Tuning an antibody against a mycobacterial DUF2795 protein

The starting design is an antibody Fv whose VH and VL loops sit against the helices and neighboring loops of a DUF2795 domain-containing protein from Mycobacterium. Every structure and binding effect described here is computed, and none is measured.

Target: MIASTTEGRLRRCLKGLRFPANREDLVAAAIDNGCDQGTVDALRDMAPVTYVNLRQVLASITIVDTPAGDASVLSRDDGDADDTVN

Starting design: VH: EVQLVESGGGLVQPGGSLRLSCAASGFTFSSHSMNWVRQAPGKGLEWVSYINKNGVVTYYADSVKGRFTISRDNAKNSLYLQMNSLRAEDTAVYYCARRRRVRTGSYSFSVFAYWGQGTLVTVSS VL: DIVMTQSPLSLPVTPGEPASISCRSSQSVVLRNGNSLLDWYLQKPGQSPQLLIYLASNRASGVPDRFSGSGSGTDFTLKISRVEAEDVGVYYCMQDYNGYTFGQGTRLEIK

Co-folded model of the target and the binder:
Amino acid sequence: MIASTTEGRLRRCLKGLRFPANREDLVAAAIDNGCDQGTVDALRDMAPVTYVNLRQVLASITIVDTPAGDASVLSRDDGDADDTVN
Amino acid sequence: EVQLVESGGGLVQPGGSLRLSCAASGFTFSSHSMNWVRQAPGKGLEWVSYINKNGVVTYYADSVKGRFTISRDNAKNSLYLQMNSLRAEDTAVYYCARRRRVRTGSYSFSVFAYWGQGTLVTVSS
Amino acid sequence: DIVMTQSPLSLPVTPGEPASISCRSSQSVVLRNGNSLLDWYLQKPGQSPQLLIYLASNRASGVPDRFSGSGSGTDFTLKISRVEAEDVGVYYCMQDYNGYTFGQGTRLEIK
């Protein structure tokens, strides 16, 4: 089983999380939200550093789904200081 | 069998440059983040740099930030470390290292399970 | 950065006797689930490091049961119940709670 997730699944898994957040905060949030093992494993595989927003997490984590949204995610630079995952 | 083989070490003068390579085999290289860890002669282990699966995310120890660049070529199953502005304190054996997932109960964690044999970099006049 | 401090740095041991190595972190490395992100590695002479213990107390595959780890939070101990000649080398603790940092190493030698 490959450690992977989708952008939509990750956003649901991290709902309520406040940034900045280190890897362990992200994993704890996913576990607390009852997320699948694939997403938890994908988070665990990231570097143990502090992430300042969801964009950094999305750049670091293995995403396997999003054929319609992959270009928009990569080109989206809104620069917002959203410290809470919706 | 997972194998990691470093090369490119040698003698270099202070201020010089050197490029290390790590050839990977026995696993799907593009599915794993990779690390460099070094060990100065007679000293302990020091983590140097990290690169994620697709090469987009990199991190460096403060001691090498701005001087070293980690990169990878997933088509060639190769990891690289470009070392510029070398100093005497960069003298070390450089290991490439891969982490492996381990579990305790339902929880998944990772550890440095795979190491190459190392390549010696000596920075001396 | 989380600083990992080992003691002793040099540990001469008579074969058959126990050994104990301490590792202290400058910050807690314990997770909410109670596990500590603290691993132990052994580097035998002329070899690359190898994993001994993960999450403070779990032996890696193939590691003899004379090795045990304990501790939580900031204070950790590696014990060898009866030292054998093959145990010679340098022992490192390492944390990956925030960043990757190793202790200075403890050199175990036979008297």

Numbering runs sequentially along each chain. Antibody residues are marked VH or VL, and all others belong to the target.

In CDR-H3, VH R101 and VH R103 form salt bridges with target D45 and D41, while VH F109 rests on R44. CDR-H2 covers target A47, V49, A59 and S60. From CDR-L1, VL L31 and VL L37 lie against target E24, and VL R32 pairs with D32. CDR-L3 meets target R23 through VL D96 and P48 through VL G99 and VL Y100. Each step tests a swap on the current lead, the best design so far.

What does VH T104V do in CDR-H3? It outperforms the starting design in silico and becomes the current lead. The threonine has no steady partner, whereas valine grazes target V85, and VL D96 gains contact with P48. Replacing a hydroxyl with a methyl may suit the nonpolar neighbor, though so light a touch is only a partial explanation.

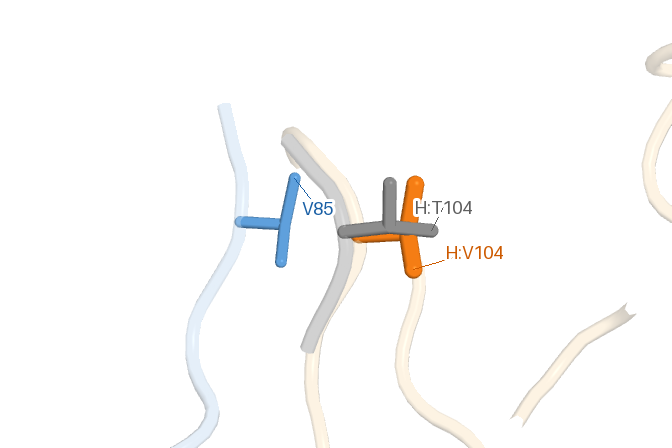
VH T104V near target V85, with the old binder laid onto the new pose, the old side chain gray, the new one orange and target residues blue. Dashes in these pictures mark polar contacts in a single prediction; only those that persist from model to model count as bonds in the text.

How does VL R32S fare in CDR-L1? It is far inferior by the score. Arginine forms a salt bridge with D32 on a target helix, and with serine the complex cannot be modelled reliably. A short, neutral side chain cannot replace that charge pairing, which is the likely cost.

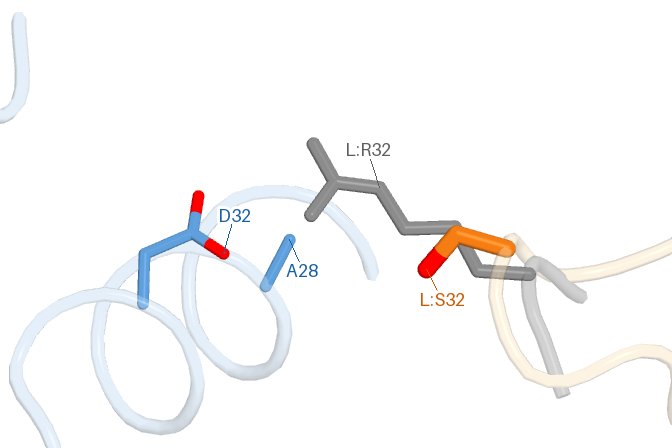
VL R32S with target A28 and D32.

What follows from VH Y50G in CDR-H2? The score is about level, so the current lead stays. Tyrosine rests on target A47, while glycine keeps no steady contact. Elsewhere, VH Y59 gains a hydrogen bond to target S60, and VH R99 comes near the like charge of R23. The ring seems dispensable, or its loss is offset.

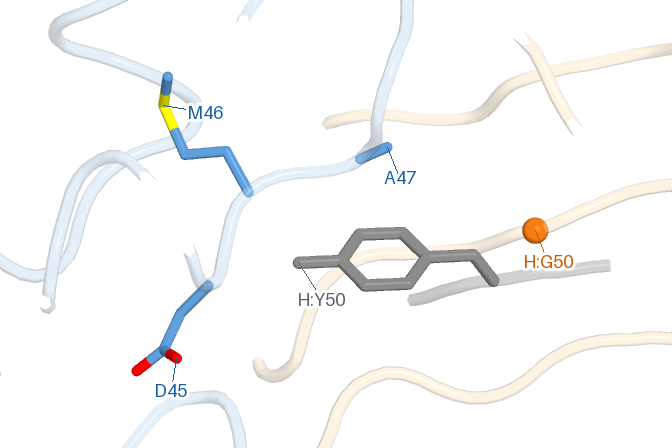
VH Y50G with target D45, M46 and A47.

What about VH G105Y in CDR-H3? This swap underperforms badly in silico. Glycine lightly touches V85 and N86 at the target's C-terminus, and the tyrosine variant has no dependable pose. The ring may lack room, or the loop may need a backbone shape that glycine adopts most easily.

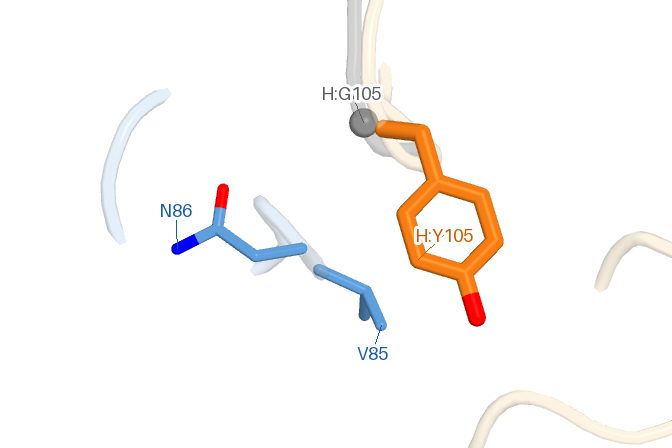
VH G105Y beside target V85 and N86, with the variant laid onto the earlier design's pose.

How does VH R103N compare, in the same loop? It is inferior by the score. Arginine pairs with target D41, lies against T84 and shares a backbone hydrogen bond with V85, but asparagine holds none of these. The pose shifts, also separating VH V57 from target A59, VH R101 from D45 and VH F109 from R44. The long, charged side chain probably helps seat the loop.

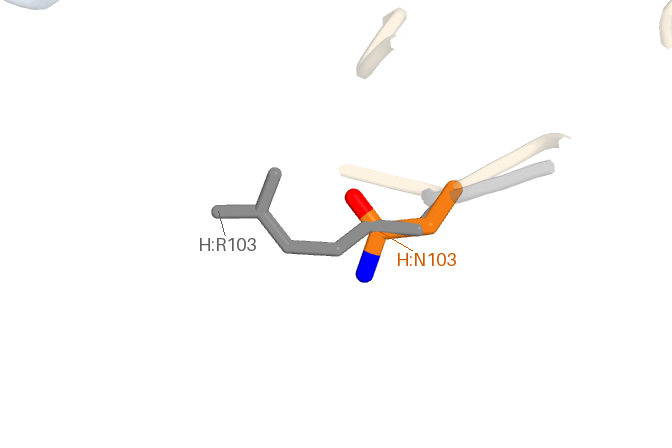
VH R103N, with the old binder laid onto the new pose and no target residue close enough to draw.

What happens with VH F109L, further along CDR-H3? The design underperforms by a wide margin in silico. Phenylalanine lies against target R44, whereas leucine only skims it, and VH Y107 picks up contact with that arginine. A flat aromatic face suits arginine's planar, charged end, so hydrophobicity alone appears insufficient.

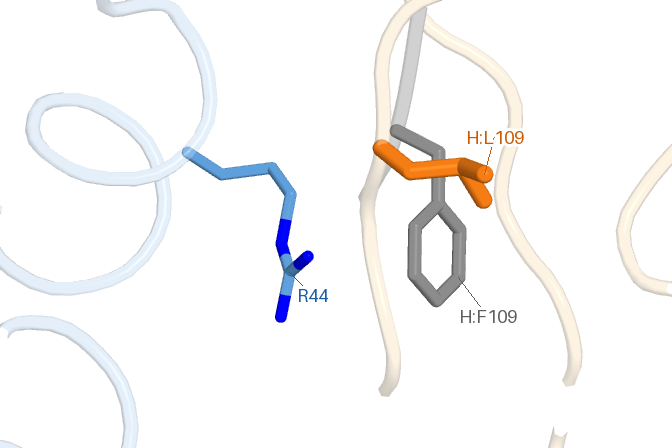
VH F109L with target R44.

Where does VL Y100Q in CDR-L3 leave the design? By the score, it is inferior to the current lead. Both side chains rest on target P48, and VH V2, F27 and Y114 even gain contacts with the target's D78 to D80 stretch. These contacts do not explain the decline, though an aromatic ring may fit against proline better than a flexible amide does.

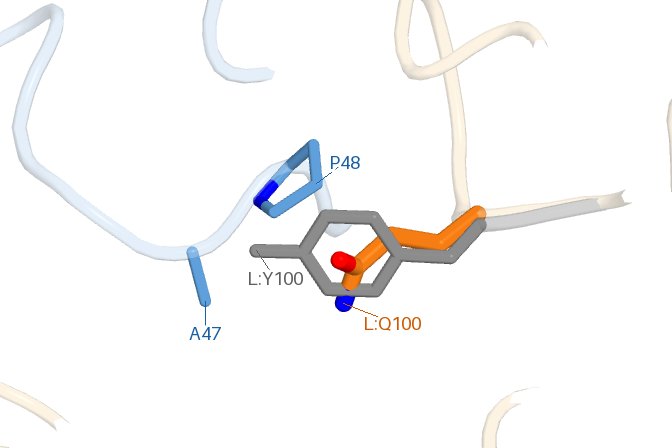
VL Y100Q with target A47 and P48.

What comes of VL N98Y, also in CDR-L3? It proves superior by the score and is carried forward with VH T104V. Asparagine only brushes target N22, P48, V49 and T50. Tyrosine settles against N22 and V49 and hydrogen-bonds to T50, suggesting that a large ring with a polar tip suits these loops. The gain comes despite a shifted pose in which VH R103 loses its salt bridge to target D41 and VL D96 leaves P48.

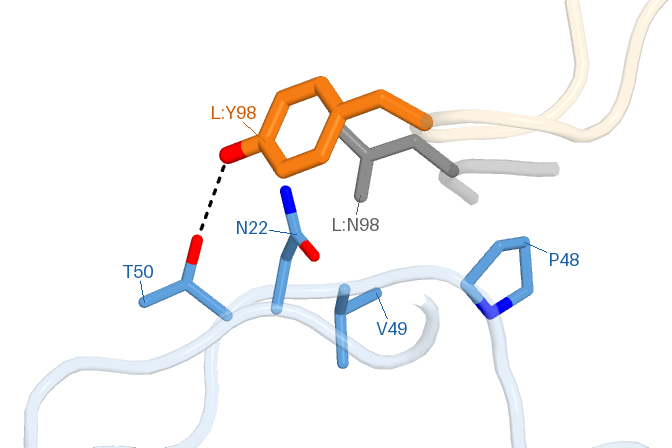
VL N98Y with target N22, P48, V49 and T50.

What is the effect of VL S61G in CDR-L2? The design ties with the current lead in silico, and serine stays. Either residue makes only glancing contact with target V85 and N86, so the hydroxyl seems to contribute little.

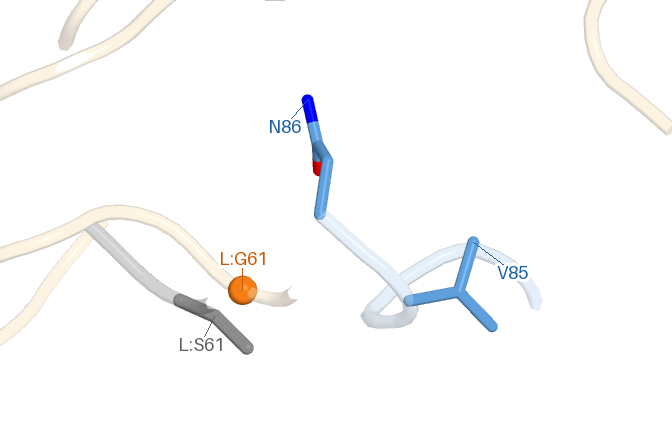
VL S61G with target V85 and N86.

How does the design respond to VL L37F in CDR-L1? It underperforms sharply in silico. Leucine sits in light contact with target R23, E24 and R44, while phenylalanine leaves the binding pose uncertain. A rigid ring may crowd the space between these helical residues. A light contact does not guarantee room to grow.

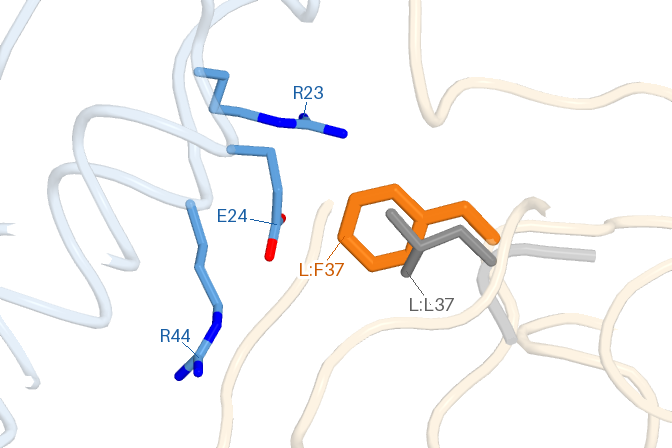
VL L37F with target R23, E24 and R44.

What does VH R100K bring to CDR-H3? The score hardly moves, and the swap is not kept. Arginine lies along target D83 and V85, whereas lysine keeps the positive charge but has no steady partner. That packing against the target's tail apparently counts for little.

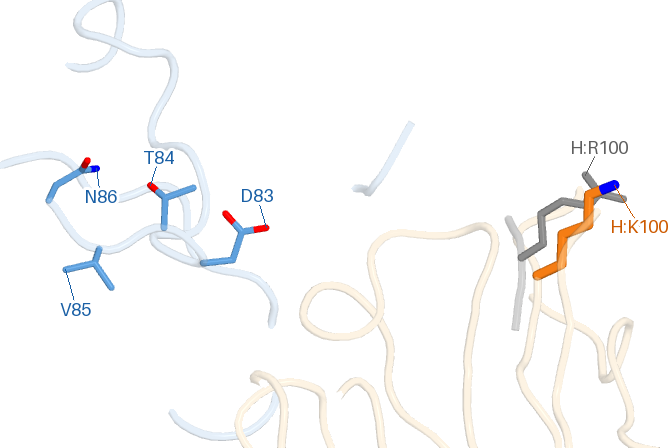
VH R100K with target D83, T84, V85 and N86.

And VH S31A, in CDR-H1? It performs on a par with the current lead in silico and is set aside. Serine grazes target D78, alanine grazes I2 instead, and VH R101 gains a hydrogen bond to the backbone of target M1. Trading such marginal contacts seems to make little difference.

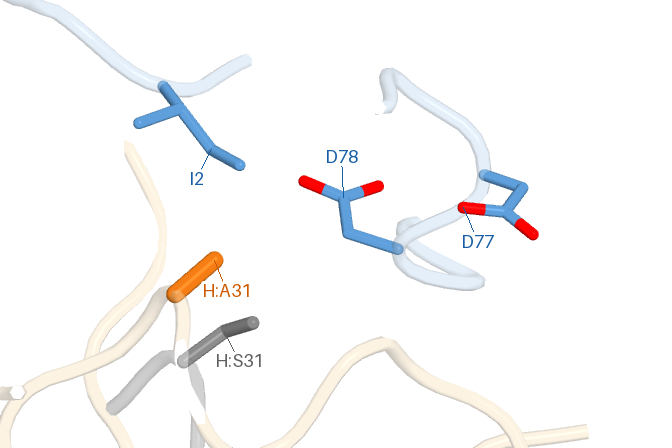
VH S31A with target I2, D77 and D78.

How does VL Y100R perform in CDR-L3? It is markedly inferior by the score. Tyrosine rests on target P48, but arginine yields no trustworthy pose. Together with the glutamine result, this suggests a preference for a ring over a flexible polar chain, with a positive charge especially ill suited to the nonpolar proline.

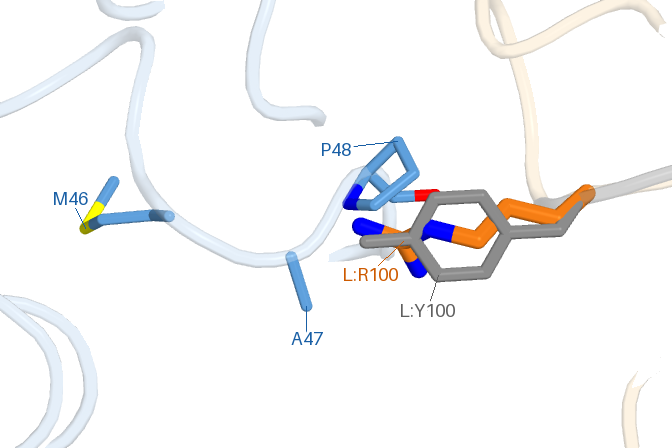
VL Y100R beside target M46, A47 and P48, with the variant laid onto the earlier design's pose.

What results from VL Y98T in that loop? The variant heavily underperforms the current lead in silico. Tyrosine's packing on target N22 and V49 and its hydrogen bond to T50 give way to a faint touch on P48. The pose shifts, bringing VH R101 onto target D41 and VH R99 near the like-charged R23. Threonine has a hydroxyl too, but like asparagine it probably lacks the reach and surface to fill this site.

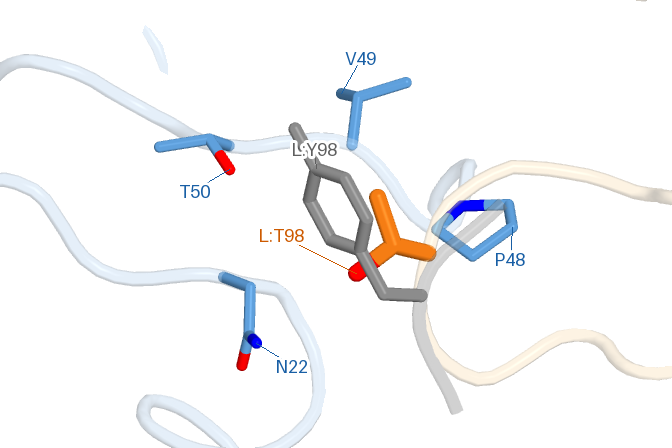
VL Y98T with target N22, P48, V49 and T50.

Where does VH Y59D in CDR-H2 land? It comes out roughly even by the score and is not adopted. Tyrosine covers target A47 and V49 and hydrogen-bonds to Q56, while aspartate keeps V49 and bonds to the backbone of T50. In a shifted pose, VH Y50 reaches target V49 and VH V56 engages Q56, but VH V57 leaves A59 and S60 and VH F109 leaves R44. The gains and losses appear to cancel.

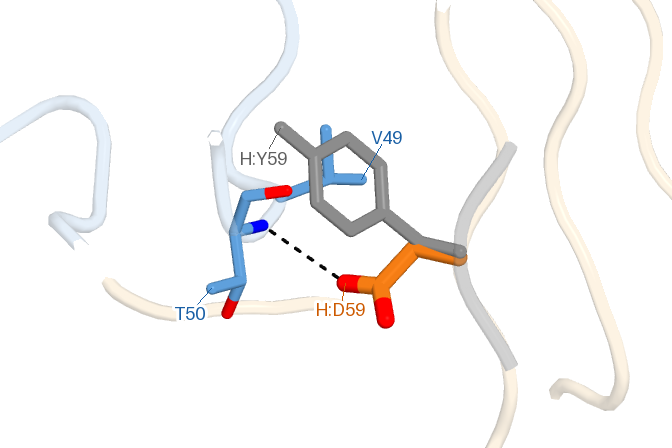
VH Y59D near target V49 and T50, with the old binder laid onto the new pose.

What does VH H32K change in CDR-H1? In silico it is about equal to the current lead, which stays. Histidine only skims target D78. Lysine lies against D78 and D80, hydrogen-bonding to the backbone of the former and forming a salt bridge with the latter, while VH R103 regains its pairing with D41. The added contacts do not account for the flat result, though charge pairs on a loose, exposed tail may be worth little.

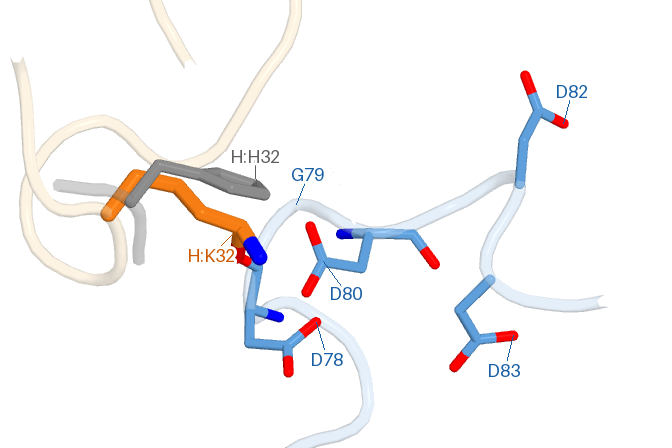
VH H32K with target residues including D78 and D80.

What is the outcome of VH S110Y in CDR-H3? It outperforms the current lead in silico and takes its place. Serine has no steady contact, but tyrosine lies against target R44 and D45 and hydrogen-bonds to the backbone of D41. VH R99 takes over the salt bridge to D45 from VH R101 and bonds to that residue's backbone, although it also nears the like charge of R23. The ring probably fills unused space along this helix.

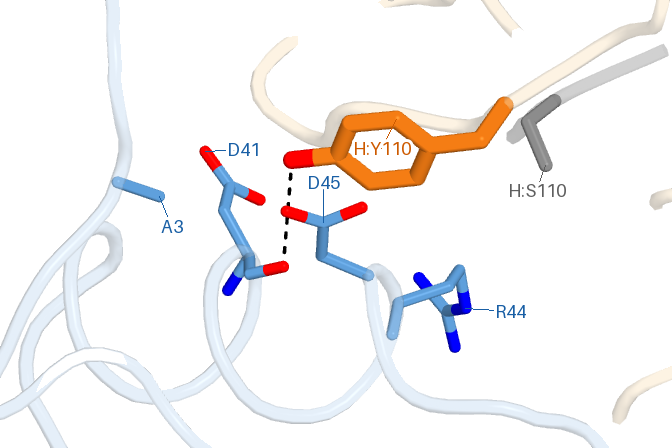
VH S110Y with target A3, D41, R44 and D45.

The best design overall combines VH T104V/S110Y with VL N98Y. It is far superior to the start by the score, and its interface is predicted with confidence.

Final design: VH: EVQLVESGGGLVQPGGSLRLSCAASGFTFSSHSMNWVRQAPGKGLEWVSYINKNGVVTYYADSVKGRFTISRDNAKNSLYLQMNSLRAEDTAVYYCARRRRVRVGSYSFYVFAYWGQGTLVTVSS VL: DIVMTQSPLSLPVTPGEPASISCRSSQSVVLRNGNSLLDWYLQKPGQSPQLLIYLASNRASGVPDRFSGSGSGTDFTLKISRVEAEDVGVYYCMQDYYGYTFGQGTRLEIK

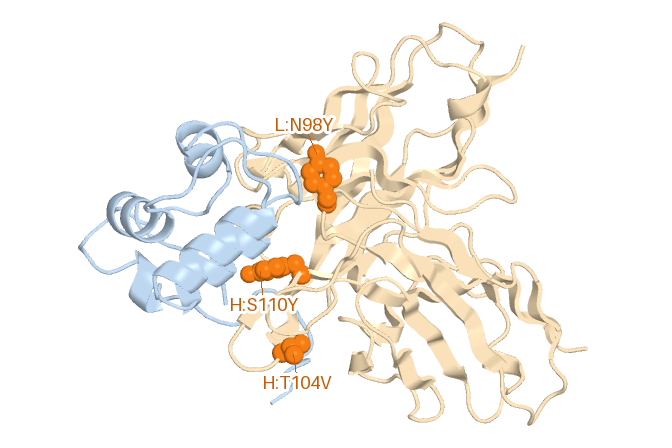
The whole final complex, with the target pale blue, the binder pale orange and side chains that differ from the start shown as orange spheres.

The predictions favor aromatic side chains on two patches of this target. On the helix bearing D41, R44 and D45, they favor phenylalanine at VH 109 and tyrosine at VH 110. On the loops bearing N22 and P48 to T50, they favor tyrosines at VL 98 and VL 100. They also favor arginines at VL 32, facing target D32, and at VH 103, near D41, along with valine over threonine at VH 104.

The changes to avoid, by these predictions, are replacing those arginines with short neutral residues, trading the favored rings for aliphatic or polar side chains, and putting a ring in place of the glycine at VH 105 or the leucine at VL 37. The swaps tried at VH 31, 32, 50, 59 and 100 and at VL 61 leave predicted binding about the same, so extra contact with the target's acidic tail is not enough in itself. The computed interface rewards well-placed rings and complementary charges, with compact residues kept where space appears tight.